Substitutions in a nanobody against FliL

The target is the flagellar protein FliL from Nitrospirota, possibly one domain of it: MKIFFKRTGGLAAISLSVTLDTDALPAEDSRRLQNLINAVSFFNQPDSLRSAKPGADLFHYEIKAEVEGRIKTIEIDESVVPDIFRPLLDHLIELARVKKK

The starting nanobody, numbered sequentially along its chain: QVQLVESGGGLVQAGGSLRLSCAASESLSNFVMMGWFRQAPGPEREFVATILIGDDSAYYRNSVKGRFTISRDNAKNTVYLQMNNMKPEDTAVYYCAAFPDGRFGLSYLQTYWGQGTQVTVSS

Backbone model:
Amino acid sequence: MKIFFKRTGGLAAISLSVTLDTDALPAEDSRRLQNLINAVSFFNQPDSLRSAKPGADLFHYEIKAEVEGRIKTIEIDESVVPDIFRPLLDHLIELARVKKK
Amino acid sequence: QVQLVESGGGLVQAGGSLRLSCAASESLSNFVMMGWFRQAPGPEREFVATILIGDDSAYYRNSVKGRFTISRDNAKNTVYLQMNNMKPEDTAVYYCAAFPDGRFGLSYLQTYWGQGTQVTVSS
């Protein structure tokens, strides 16, 4: 499974991103990330969750996943993040902070 | 059909503790994640705590970190929420949720929800 995550926006307009391949991760880290993607039923979600009134300082999230030749990108504005996405987003944010390149 | 039965709700004084239980009708290993969500008077149901069944990684809403602990007992097919140092803003109906293995969404499987248990924190 290949995953790209990007957070943009905020006060400083600094992007935070990470690219991950679960085949290149330690087994426990790979399982954890795959379980988080699975738990939100990623491939059954809308492609875009946009606020009608985005704030100037709000974050925007992009998650791209490739599984078994299928590719999907989900874009989510902070103000309309579904609560079921919070564990996955929190995890990806932490990974992106640790894996700064 | 998966059935989730919550218990352990009730009335508690501010600063007190409660332990919620969620018993599943089948093995917890059939799910990738389980957790607790709550709905206060008002429009939004909010994430409280989740646990990954495979490795026990836990994720918490910021306002409950350090006060609430999620855990599980596989032999009893049960997930617990230990709620300490409770505050009036924790007053809500607490729902158990179980997230099946739907192959990342390539197989359509719905999230399972319990009927909820009322938690009331008096000042």

Every structure and binding outcome described here is a computational prediction, with nothing measured.

Q: What does V32S, in the binder's CDR1, do to the starting design?

A: It is predicted to be severely damaging. Val32 rests against the target's Asn38 and Ala39, whereas the serine candidate has no reliable placement. A small polar side chain probably cannot replace valine's nonpolar packing.

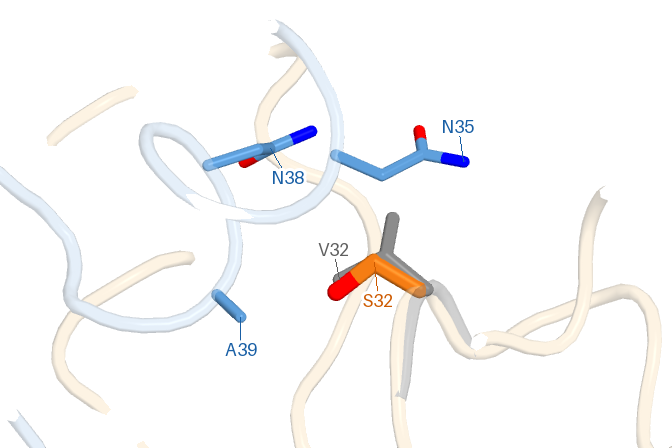
V32S overlaid on the earlier pose near target Asn35, Asn38 and Ala39, with the old side chain gray, the new one orange and target residues blue. In every panel, a dashed line is a polar contact in that particular model; the description keeps to bonds found in a majority of the models.

Q: How does R103L, in CDR3, fare?

A: Heavy damage is predicted. Arg103 forms a salt bridge with the target's Glu68 and a backbone hydrogen bond to its Asn38. With leucine, the binding mode becomes uncertain, plausibly because the charge pair is lost.

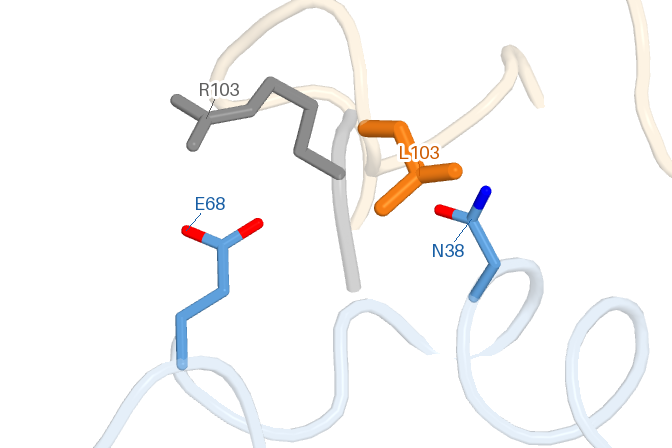
R103L overlaid on the earlier pose, with target Asn38 and Glu68.

Q: What follows from Y108R, further along CDR3?

A: This substitution is predicted to be advantageous, and the candidate becomes the incumbent. Tyr108 lies against the target's Asn44, while arginine keeps no consistent contact with FliL. The contacts do not explain the gain.

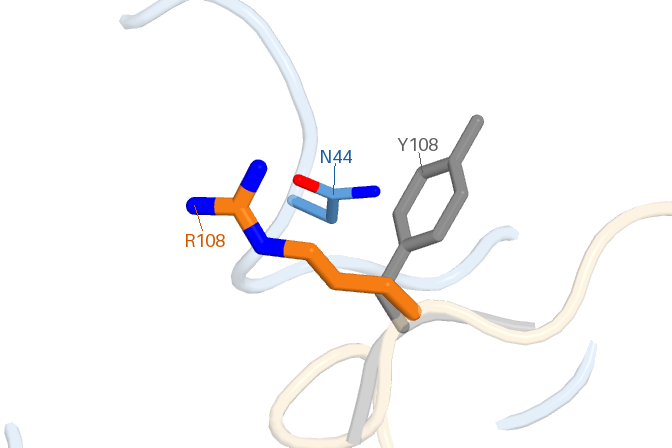
Y108R beside target Asn44.

Q: With Arg108 carried forward, what about F104M in CDR3?

A: The candidate is predicted to fall far behind the incumbent. Phe104 nestles among the target's Met1, Gln34, Ile37, Asn38, Phe43 and Val67, and its backbone hydrogen-bonds to Asn38 and to the backbone of Phe42 and Phe43. Methionine yields no dependable complex. Though hydrophobic, its flexible chain may fill this pocket less well than a flat ring.

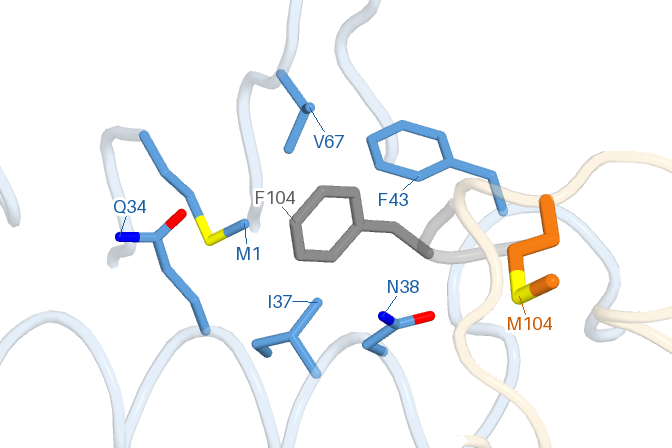
F104M overlaid on the earlier pose, among target Met1, Gln34, Ile37, Asn38, Phe43 and Val67.

Q: What is the effect of L52W in CDR2?

A: It is predicted to be very damaging. Leu52 fits against Arg32, Asn35 and Leu36 on a target helix. Tryptophan leaves the docking in doubt, perhaps because its rings need more room than this surface offers.

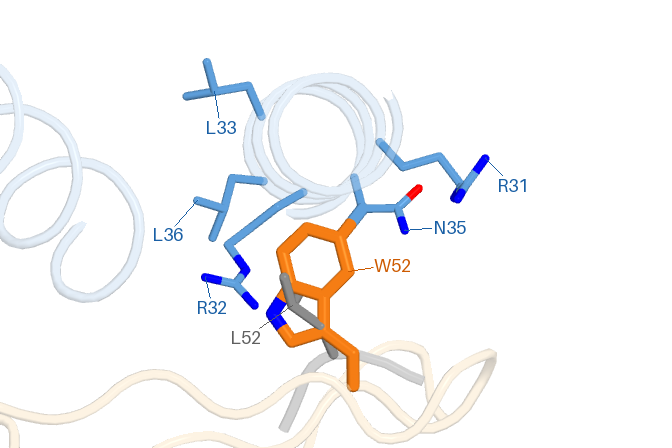
L52W near target Arg32, Asn35 and Leu36.

Q: How does G105W, in CDR3, compare?

A: The prediction is one of serious damage. In the incumbent, Gly105 only brushes the target loop from Ser41 to Asn44. The candidate binds in a different arrangement, with tryptophan against the target's Gln45 and Pro46. The original arrangement may lack space for a side chain here.

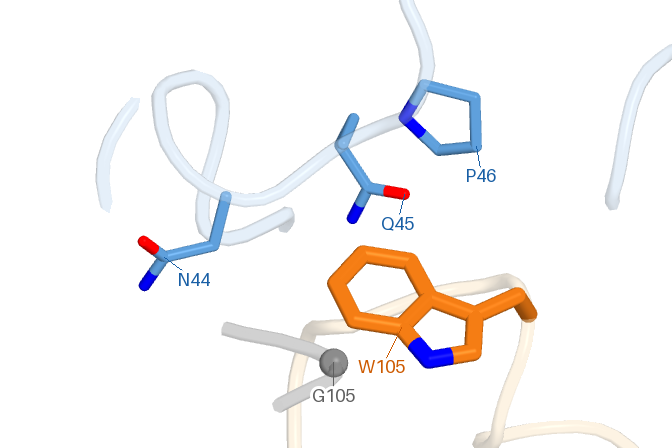
G105W with the old binder overlaid on the new pose, near target Asn44, Gln45 and Pro46.

Q: What happens with T50E in CDR2?

A: Predicted binding suffers greatly. Thr50 sits against the target's Pro87, and the glutamate candidate finds no convincing position. A longer, charged side chain likely suits that nonpolar ring poorly.

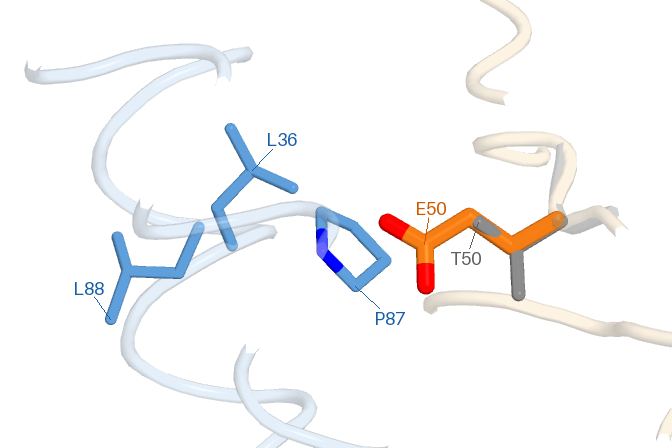
T50E overlaid on the earlier pose, with target Leu36, Pro87 and Leu88.

Q: And D101P, in CDR3?

A: It is predicted to be highly damaging. Asp101 hydrogen-bonds to the target's Asn38, while the proline version cannot be placed with confidence. Proline removes the carboxylate and constrains the backbone, and either could be responsible.

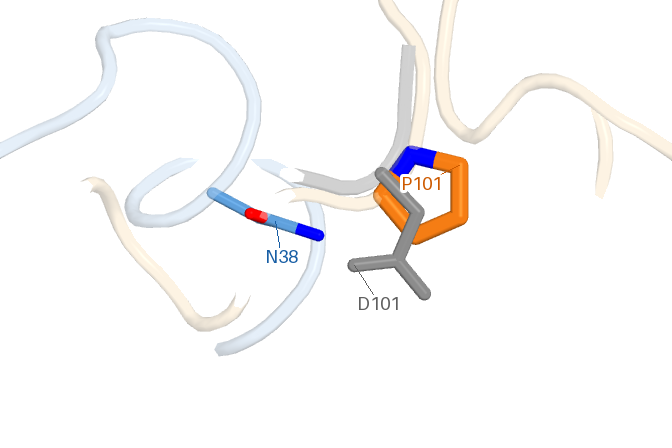
D101P beside target Asn38.

Q: Where does L109N, late in CDR3, leave the design?

A: It is predicted to be damaging, though less so than the preceding losses. Leucine and asparagine both merely graze the target's Ser41, so the contacts offer no explanation.

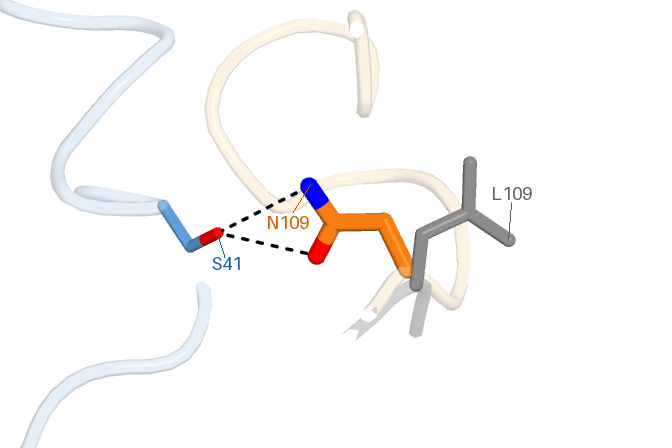
L109N beside target Ser41.

Q: What comes of G102L in CDR3?

A: A large loss is predicted. The backbone of Gly102 hydrogen-bonds to the target's Asn38, and with leucine no clear binding mode emerges. Glycine may allow a close approach or a turn that leucine obstructs.

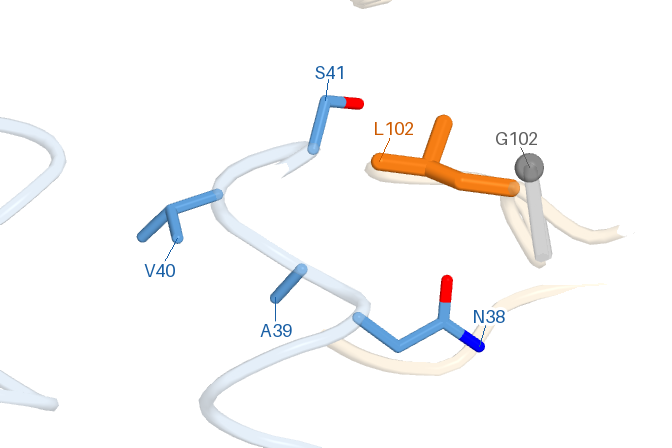
G102L overlaid on the earlier pose, along target Asn38, Ala39, Val40 and Ser41.

Q: How does the binder respond to L106R in CDR3?

A: This candidate is predicted to be badly damaged. Leu106 leans on the target's Phe43 and Arg70, whereas arginine gives no trustworthy arrangement. It would put a positive charge near Arg70 and probably weaken the nonpolar packing.

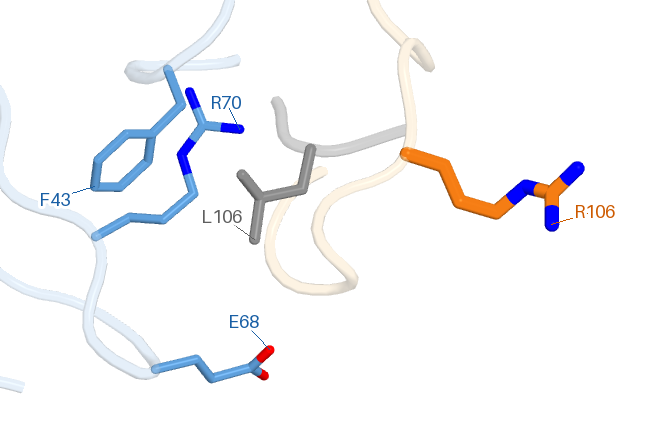
L106R overlaid on the earlier pose, with target Phe43, Glu68 and Arg70.

Q: What does F104Y do in CDR3?

A: Severe damage is the prediction. Tyrosine keeps the ring that Phe104 sets against the target's Ile37, Phe43 and Val67, yet the complex becomes uncertain. Together with the methionine result, this suggests a pocket closely matched to phenylalanine, where even an added hydroxyl is unwelcome.

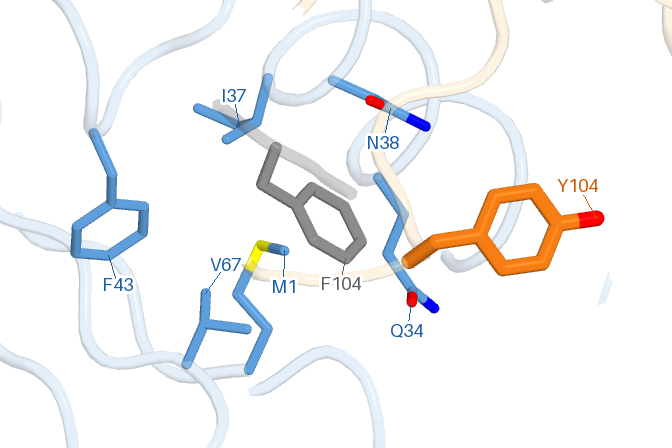
F104Y overlaid on the earlier pose, among target Met1, Gln34, Ile37, Asn38, Phe43 and Val67.

Q: What is the outcome of G105D in CDR3?

A: It is predicted to be strongly damaging. Gly105 skims the target's Ser41 to Asn44, and the aspartate candidate has no settled placement. Since aspartate and tryptophan differ so much, glycine's small size or backbone freedom is probably what counts.

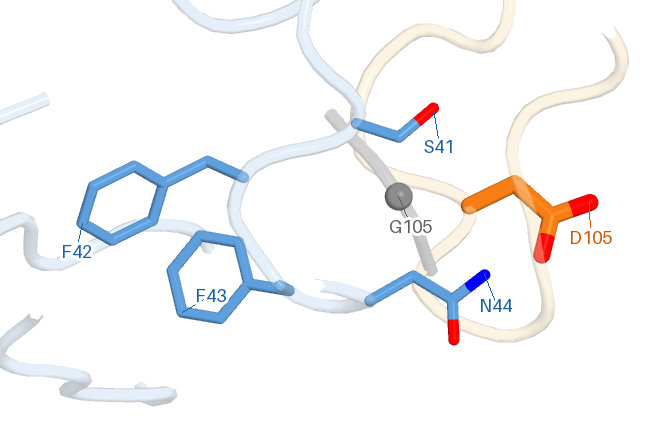
G105D overlaid on the earlier pose, along target Ser41, Phe42, Phe43 and Asn44.

Q: How does L106F, in CDR3, turn out?

A: It is predicted to be advantageous, and this candidate takes over as the incumbent. Phenylalanine keeps leucine's contacts with the target's Phe43 and Arg70 and also reaches its Val67. The broader ring plausibly covers this patch better. Elsewhere, the binder's Val32 stops packing against the target's Asn38, but the design still comes out ahead.

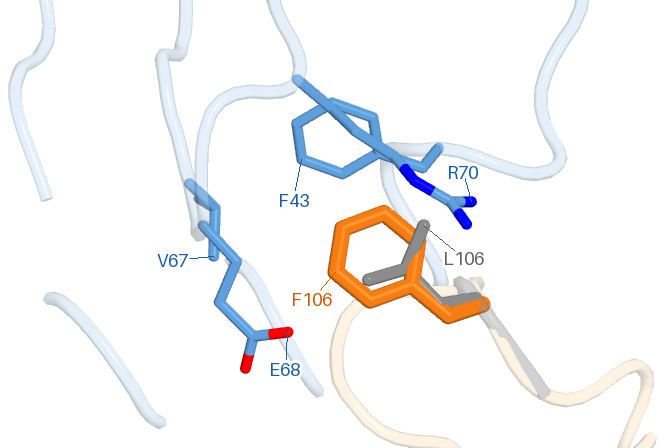
L106F with target Phe43, Val67, Glu68 and Arg70.

Q: With Phe106 also in place, what does R108N do in CDR3?

A: The substitution is predicted to be tolerated, about level with the incumbent, so Arg108 stays. Arginine has only a glancing contact with the target's Asn44, while asparagine hydrogen-bonds to it. The bond brings no evident gain, perhaps because it just replaces bonds to water.

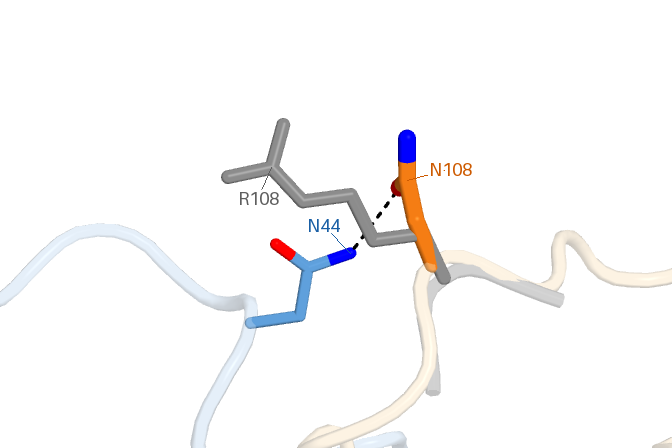
R108N beside target Asn44.

Q: What about F106P in CDR3?

A: The predicted effect is very damaging. Phe106 covers the target's Phe43, Val67 and Arg70, and proline leaves the binding mode unresolved. It is probably too short to span this patch and may also distort the loop.

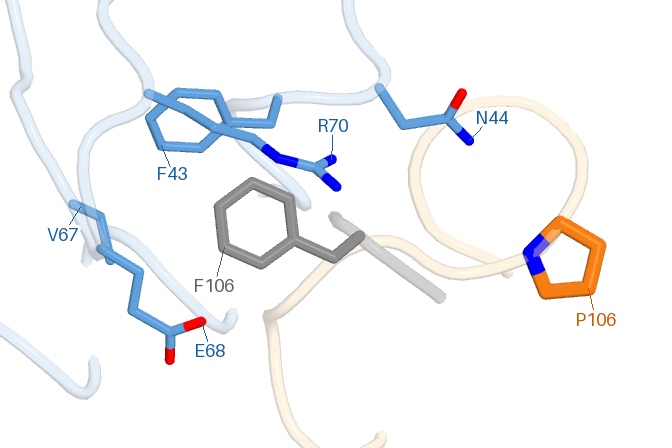
F106P overlaid on the earlier pose, with target Phe43, Val67 and Arg70.

Q: How does Y59M, in CDR2, perform?

A: It is predicted to do major damage. Tyr59 lies against the target's Leu36, Pro87 and His91 and hydrogen-bonds to that histidine. The methionine candidate gives no credible complex, possibly because it lacks both the ring and the hydroxyl.

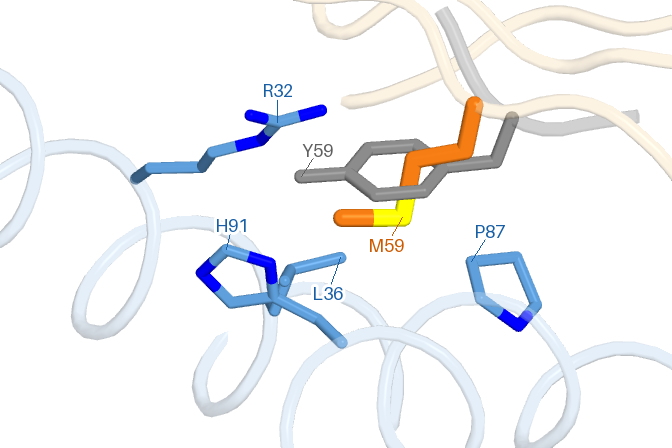
Y59M near target Arg32, Leu36, Pro87 and His91.

Q: Which design is best overall?

A: The one carrying Y108R+L106F. It is predicted to be far better than the starting design, and its modelled interface is moderately confident.

Its sequence is: QVQLVESGGGLVQAGGSLRLSCAASESLSNFVMMGWFRQAPGPEREFVATILIGDDSAYYRNSVKGRFTISRDNAKNTVYLQMNNMKPEDTAVYYCAAFPDGRFGFSRLQTYWGQGTQVTVSS

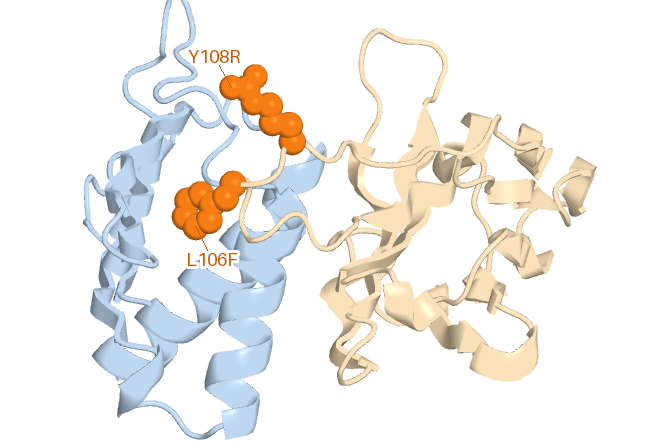
The whole final complex, with the target pale blue, the binder pale orange and the side chains changed by Y108R+L106F as orange spheres.

Q: What does this target want from a binder?

A: The predictions favor a CDR3 that keeps Phe104 in the pocket around the target's Ile37, Phe43 and Val67, with another phenylalanine at binder position 106 covering the target's Phe43, Val67 and Arg70. Around these rings they favor glycine at 102 and 105, Asp101 bonding to the target's Asn38, and Arg103 pairing with its Glu68. At the margin, arginine and asparagine serve about equally at binder position 108, and leucine is preferred to asparagine at 109.

Against the target's helices, the predictions favor compact, uncharged side chains at the binder's Val32, Thr50 and Leu52, plus Tyr59 to pack and hydrogen-bond at the target's His91. The binder's Met33, Phe37, Phe47 and Phe99 add packing, and its Asp55 pairs with the target's Arg32, though none of these five is varied here.

The binder changes to avoid, by these predictions, are methionine or tyrosine at 104, side chains at 102 or 105, added bulk at 52, new charge at 50 or 106, proline at 101 or 106, serine at 32, and removal of the polar groups at 59 and 103.